A binder for this lipocalin-like domain-containing protein from Chryseobacterium faces a chemically mixed site, where nonpolar side chains lie among charged and polar groups that are costly to bury without a partner. All structures here are modeled, and all effects on binding are computed estimates that have not been tested experimentally.

Target sequence: MNYVKTLSVVALFLGISQINAQKKTDTKKTEPKKEAVKQKPADNPTKCTNIKEGTFLRINYPKNLWYMTIKDNVQTEYYNDGKEYVKSSLVFLDDCNYKAVVIDVKGNDRIKVDDVFTNKVIATRDSYIKIQSQIAGDKYDFILVKVK

Starting binder: MTEEEAIAEGKKRLKERYPDLFPNIEDIEVYVFFNPDNLVAVLGYNKKTGNALLTLLLYDEEDKKFLDFDDEFDDGVEVSPEKVEKLKKLAEQ

The two are predicted to dock like this:
Amino acid sequence: MNYVKTLSVVALFLGISQINAQKKTDTKKTEPKKEAVKQKPADNPTKCTNIKEGTFLRINYPKNLWYMTIKDNVQTEYYNDGKEYVKSSLVFLDDCNYKAVVIDVKGNDRIKVDDVFTNKVIATRDSYIKIQSQIAGDKYDFILVKVK
Amino acid sequence: MTEEEAIAEGKKRLKERYPDLFPNIEDIEVYVFFNPDNLVAVLGYNKKTGNALLTLLLYDEEDKKFLDFDDEFDDGVEVSPEKVEKLKKLAEQ
């Protein structure tokens, strides 16, 4: 259903089906709820090295849907309850800019070995990391949280 | 916080932030996923239209309050209809 569907559950960062993020968001209000607590501002400067190793969730996804590990410059995205994955070798151009070159794929038919994603850490706040990823000119923003 | 509190807050935020997808609170179903580190993922589903969206609730345990939305860290992602049933099953685990 990919020609009619512009939406999917699983973000295709490095081998997972892309979720089109935007239904119109003009409702992003700065008017807080009376009971809500404001979060602190983004880190300044950006703590780009937080991405280099660890375990990461997308903040609005159940872990069973997707999680990611990075160790020794190998990134593995796990999805479908961990049964499927995309594994990439990372090449850091600097602390905030890196490429992911796909080296192994299980279960995804849209991502191929040798696909290259260009990634930039564009914001952080504590354990939260916002990444812009690009393949073939298309850019996608997503937010990770680094967990223990 | 309780699952019931998360459902109520989720419905309220879905209607407020995404009224094109969720114009009527009575049509909203919410499924909650408790992730590590106080992350609460929420699947909103409009039972009249089939529209679905994953979003985030953040909860401050010290103040016992949901945190406000953070524009820097945008949290809404639309869900295709064929993925909704898989997500509902995951929420029941």
């Amino acid at each position: 259903m990919n020609y009619v569907k512009t939406l999917s559950v699983v973000a295709l960062f490095l081998g997972i089906s892309q979720i089109n993020a935007q239904k119109k968001t003009d409702t992003k209000k700065t008017e807080p709820k009376k009971e809500a607590v404001k979060q602190k501002p983004a880190d300044n400067p950006t703590k780009c090295t937080n991405i280099k190793e660890g375990t990461f969730l997308r903040i609005n996804y159940p872990k069973n849907l997707w999680y990611m590990t990075i160790k020794d410059n190998v990134q593995t995205e796990y999805y479908n309850d961990g049964k499927e994955y995309v594994k990439s070798s990372l090449v850091f151009l600097d602390d905030c800019n890196y490429k992911a070159v796909v080296i192994d794929v299980k279960g995804n038919d849209r991502i191929k070995v040798d696909d290259v994603f260009t990634n930039k850490v564009i914001a952080t706040r504590d354990s939260y990391i916002k990444i812009q990823s690009q393949i073939a000119g298309d850019k996608y923003d997503f937010i990770l949280v680094k967990v223990k | 916080m309780t699952e019931e509190e998360a459902i109520a807050e989720g419905k309220k935020r879905l209607k407020e932030r995404y009224p094109d997808l969720f114009p009527n609170i009575e049509d909203i179903e919410v499924y909650v996923f408790f992730n590590p580190d106080n992350l609460v993922a929420v699947l909103g589903y409009n039972k009249k239209t089939g529209n679905a969206l994953l979003t985030l609730l953040l909860y401050d345990e010290e103040d016992k309050k949901f945190l406000d939305f953070d524009d820097e860290f945008d949290d809404g992602v639309e869900v295709s209809p064929e993925k909704v049933e898989k997500l509902k099953k995951l929420a029941e685990q």

Each candidate adds a binder mutation to the incumbent, the best design so far.

## Candidate 1

Problem: How does N35H, in the first strand, fare?

Solution: It underperforms in silico. Asn35 packs against target Leu57 and Pro62 and hydrogen-bonds to the backbone of Tyr61 and Lys63. The histidine variant cannot be placed reliably, perhaps because its ring fits that arrangement less well than the smaller amide.

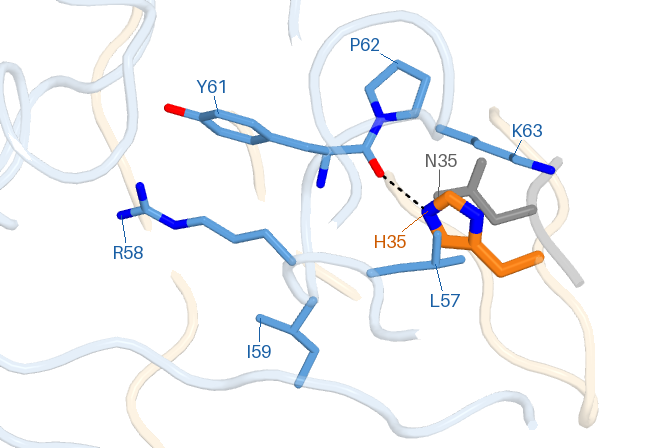
N35H near target Leu57, Tyr61, Pro62 and Lys63, with the old side chain gray, the new one orange and target residues blue. These views use one predicted model apiece and draw its polar contacts as dashes; only those that persist from model to model count as bonds in the text.

## Candidate 2

Problem: What does E78W, trading charge for aromatic bulk in a loop, do?

Solution: It is predicted to be neutral and is not kept. Glu78 rests against target Lys23, whereas tryptophan only grazes Gln18 and Asn20 in a shifted pose, apparently burying little of its ring.

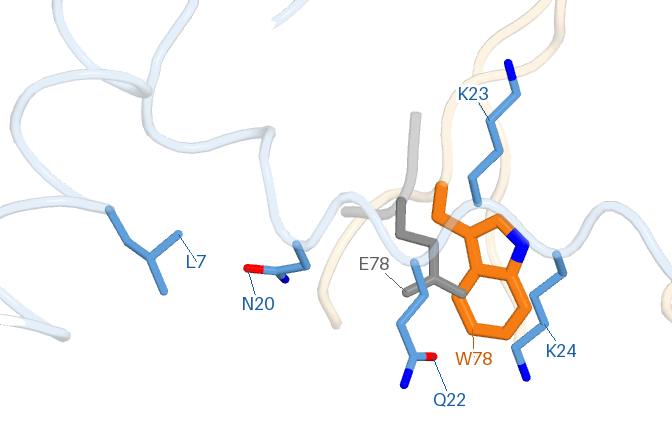
E78W with target Asn20 and Lys23.

## Candidate 3

Problem: What follows when L54D puts a charge in the third strand?

Solution: Predicted binding is weaker. Leu54 lies against target Tyr61 and Pro62, and the aspartate variant has no dependable placement. Those rings probably offer a carboxylate little compensation for shedding water.

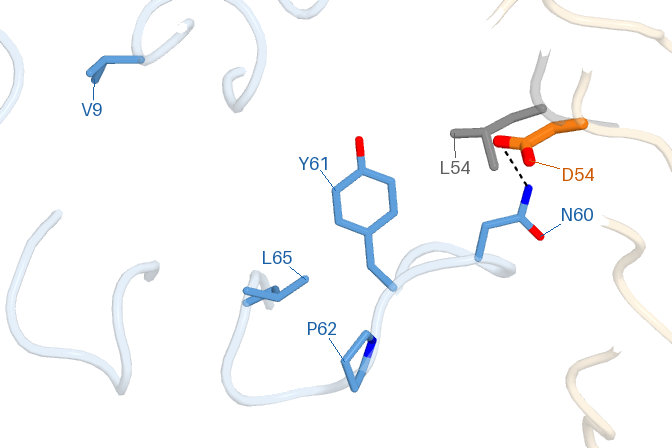
L54D with target Tyr61 and Pro62.

## Candidate 4

Problem: Does E16D, shortening an acid in the first helix, matter?

Solution: Predicted binding is essentially unchanged, so the incumbent stays. Neither side chain makes lasting contact with the target, and the charge is conserved.

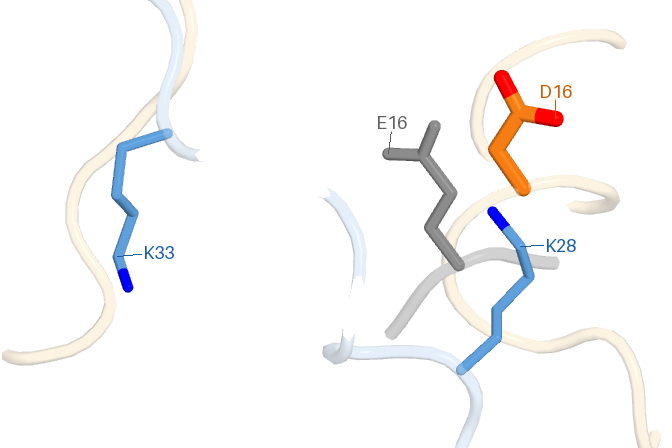
E16D with target Lys28 and Lys33.

## Candidate 5

Problem: How does D74M, making a loop residue nonpolar, compare?

Solution: It is computed to be unfavorable. Asp74 only brushes target Lys28 and Ile143, yet the variant's binding mode is uncertain. The contacts do not explain the loss.

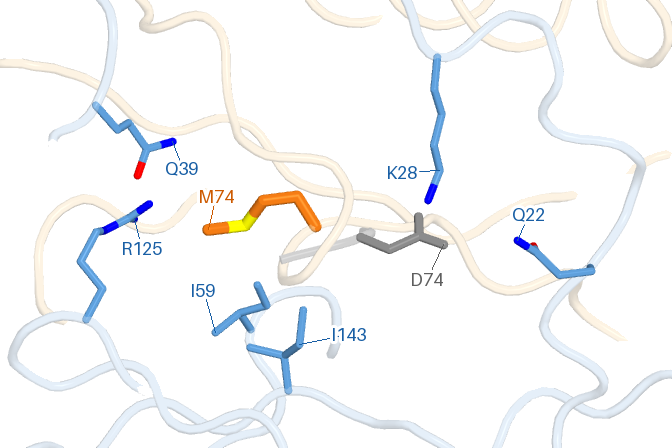
D74M laid onto the incumbent's pose, with target Lys28 and Ile143.

## Candidate 6

Problem: What is the effect of the loop mutation V77Y?

Solution: It is predicted to be deleterious. Val77 packs against target Tyr61, while tyrosine yields no trustworthy pose. The larger ring may not fit where compact valine does.

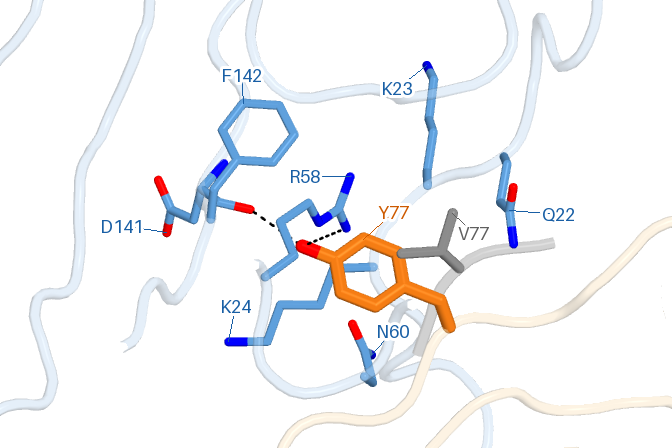
V77Y with target Arg58 and Asn60.

## Candidate 7

Problem: What happens when L58I moves a side-chain branch in the third strand?

Solution: The computed effect is neutral, and Leu58 stays. Its glancing contact with target Tyr128 becomes fuller packing with isoleucine as the pose shifts, but brings no evident advantage.

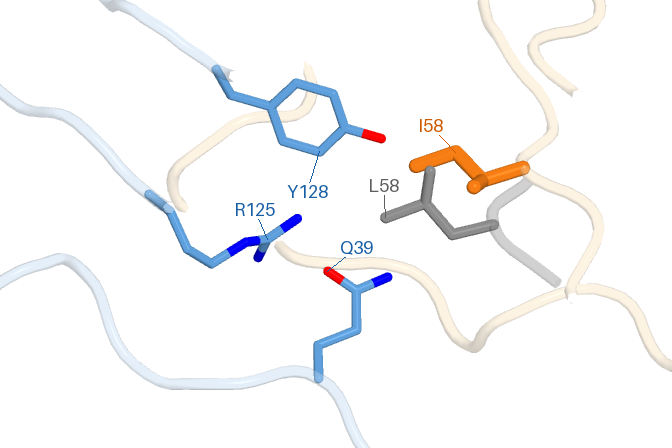
L58I with target Tyr128.

## Candidate 8

Problem: How does L54P, in the same strand, perform?

Solution: It underperforms severely in silico, with no reliable pose. Proline removes the leucine that meets target Tyr61 and Pro62. It also lacks a backbone NH and may distort the strand, which could explain why it fares worse than aspartate.

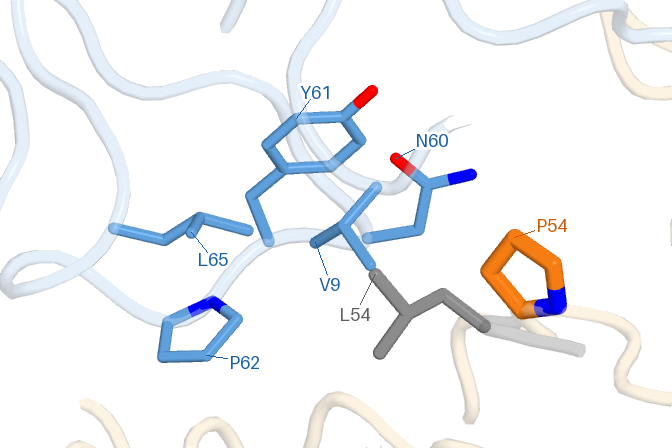
L54P laid onto the incumbent's pose, with target Tyr61 and Pro62.

## Candidate 9

Problem: What comes of F73T, placing a small polar residue in a loop?

Solution: Predicted binding is far weaker. Phe73 nestles among target Thr124, Arg125, Tyr128 and Ile143. Threonine probably cannot fill that space, and the variant has no well-defined placement.

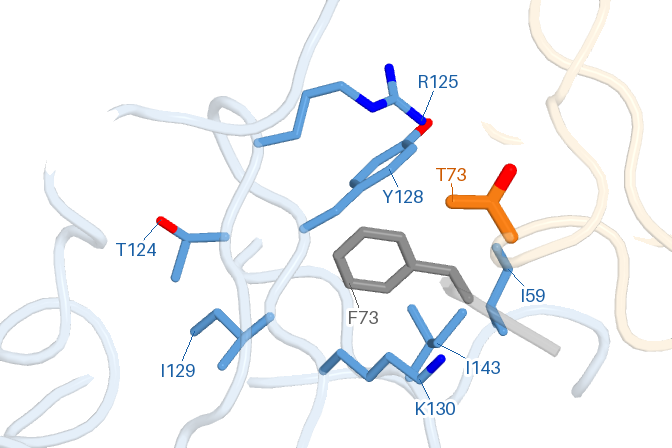
F73T with target Thr124, Arg125, Tyr128 and Ile143.

## Candidate 10

Problem: What does G76V, adding a branched side chain to that loop, do?

Solution: It outperforms the incumbent in silico and is carried forward. Both residues only skim target Asn60, so valine may act indirectly by restricting the loop.

As the pose shifts, binder Leu54 gains a backbone hydrogen bond to target Asn60, and binder Asp75 exchanges its own for a salt bridge with target Arg58. Binder Asp37 and Leu67 lose their packing against target Val147 and Val37, respectively.

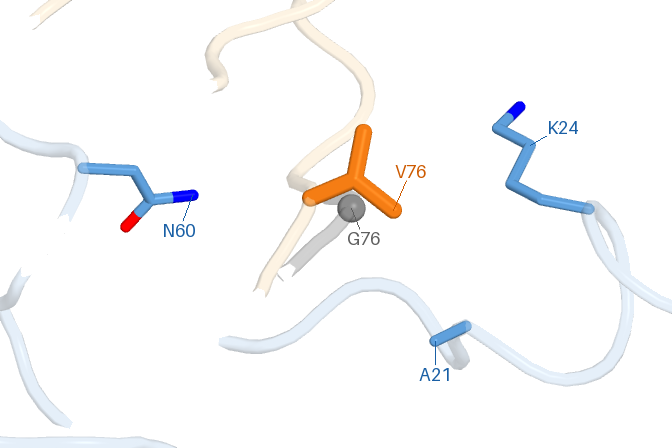
G76V with target Asn60.

## Candidate 11

Problem: How does L90Y, in the second helix, fare?

Solution: It is predicted to be beneficial and joins G76V. Leu90 now scarcely reaches target Asn64, whereas tyrosine hydrogen-bonds to that residue's backbone and packs against it and Leu65. Greater reach and a polar tip plausibly account for the gain.

The pose also moves, bringing binder Leu39 against target Ile59 and binder Val77 against target Ile16. Binder Ala41 leaves target Pro62, and binder Asn35 loses its hydrogen bond to target Lys63.

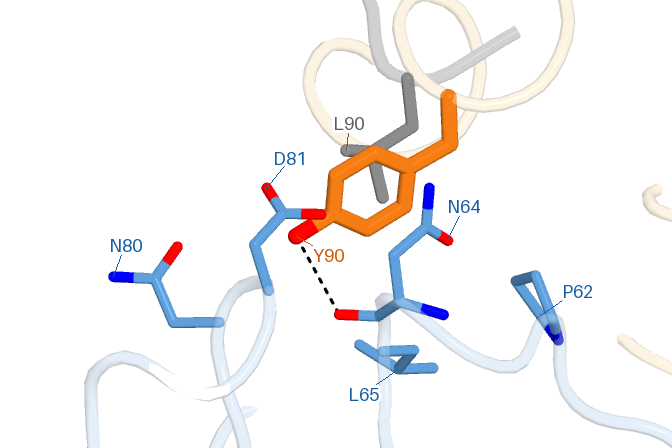
L90Y with target Asn64, Leu65 and Asp81.

## Candidate 12

Problem: What follows when D75S removes a loop charge?

Solution: The mutation is computed to be unfavorable. Serine still packs against target Ile59 and hydrogen-bonds to Asn60, but this apparently cannot replace aspartate's salt bridge with Arg58.

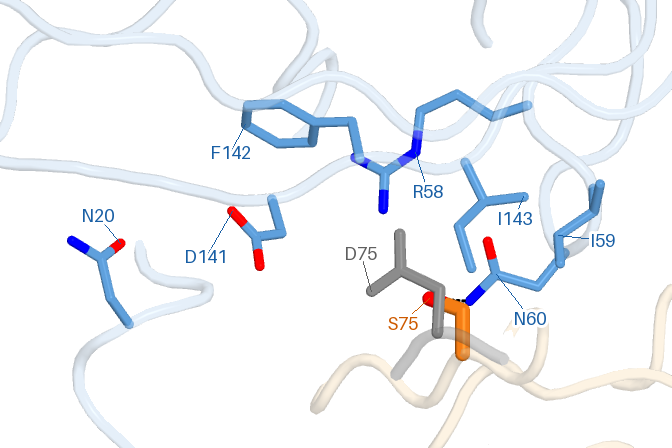
D75S with target Arg58, Ile59 and Asn60.

## Candidate 13

Problem: How does P36W, in the first strand, compare?

Solution: It is predicted to be strongly deleterious. Both residues contact target Leu57 and Val147. In the shifted pose, binder Asp75 regains a backbone hydrogen bond to target Asn60, while binder Ala41 and Val77 part from target Tyr61 and Ile16, respectively. These changes hardly explain so large a loss; proline's compactness or backbone constraint may matter.

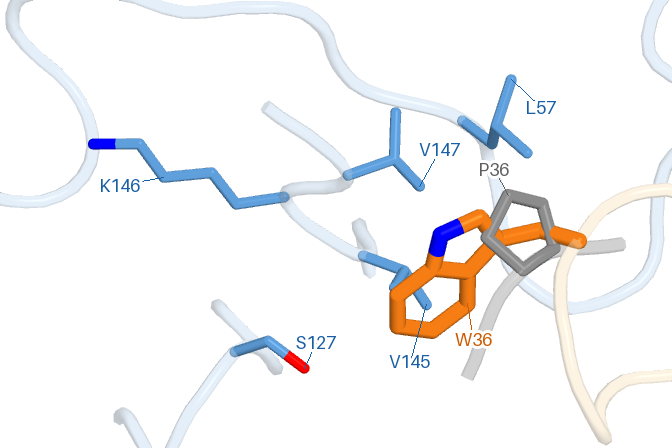
P36W with target Leu57 and Val147.

## Candidate 14

Problem: What is the effect of Y90V in the second helix?

Solution: This candidate underperforms in silico. Valine seems too short, merely grazing target Asn64 and losing tyrosine's hydrogen bond and packing. The pose shifts, separating binder Leu87 from target Pro62. Binder Asp71 gains a salt bridge with target Lys29, but binder Arg17 brings a like charge near that lysine.

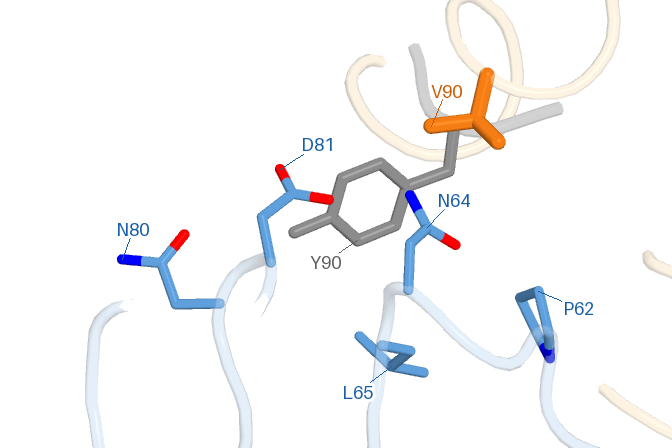
Y90V with target Pro62, Asn64 and Leu65.

## Candidate 15

Problem: How does first-strand N35H fare alongside G76V and L90Y?

Solution: Predicted binding is stronger, and the mutation is kept. Histidine preserves asparagine's packing against target Leu57 and hydrogen bond to the Tyr61 backbone, although binder Pro36 loses contact with target Leu57.

No new contact explains the gain. Unlike in candidate 1, however, Asn35 has already lost its bond to target Lys63, so the altered pose may accommodate histidine at less cost.

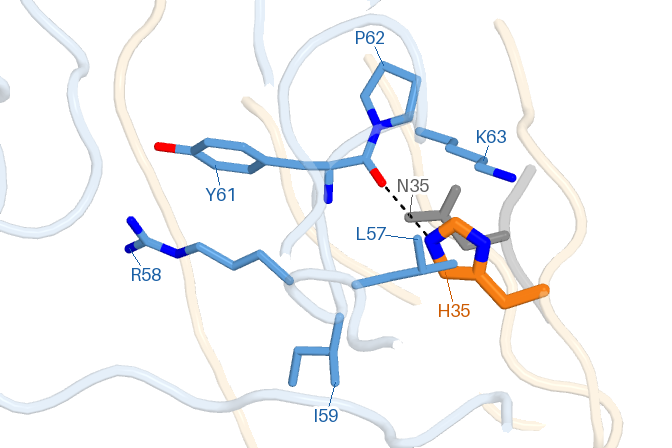
N35H with target Leu57 and Tyr61.

## Candidate 16

Problem: What happens when Y90L restores the second helix's original leucine?

Solution: It is computed to be highly unfavorable. In this incumbent, Tyr90 packs against target Asn64, Leu65 and Asp81 and hydrogen-bonds to Asp81. Leucine keeps the Asn64 and Leu65 contacts but loses Asp81, again suggesting that reach and a hydroxyl matter. Elsewhere, binder Phe73 loses contact with target Lys130, while binder Asp37 gains a hydrogen bond to target Ser127.

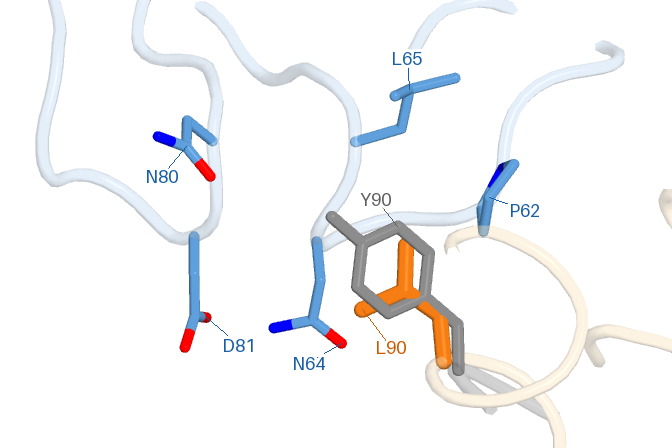
Y90L with target Asn64, Leu65 and Asp81.

## What the predictions favor

The best design is candidate 15, which carries G76V, L90Y and N35H. It far outperforms the start in silico, and its interface is modeled with confidence.

Final binder: MTEEEAIAEGKKRLKERYPDLFPNIEDIEVYVFFHPDNLVAVLGYNKKTGNALLTLLLYDEEDKKFLDFDDEFDDVVEVSPEKVEKLKKYAEQ

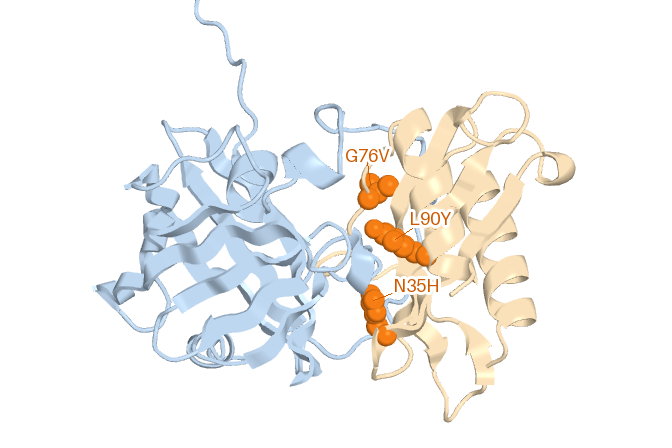
The final complex, with the target pale blue, the binder pale orange and side chains that differ from the start as orange spheres.

The predictions favor a binder with a large aromatic at position 73, against target Tyr128 and Ile143, and aliphatic residues at 54 and 77, beside target Tyr61. Around this packing, they favor an acid at 75 to pair with target Arg58, and tyrosine at 90 to combine packing with hydrogen bonding near target Asn64 and Asp81. Valine is preferred to glycine at 76, and histidine at 35 helps only in the background containing Val76 and Tyr90.

Binder changes to avoid are aspartate or proline at 54, smaller side chains at 73 or 90, bulky aromatics at 36 or 77, methionine at 74 and loss of the charge at 75.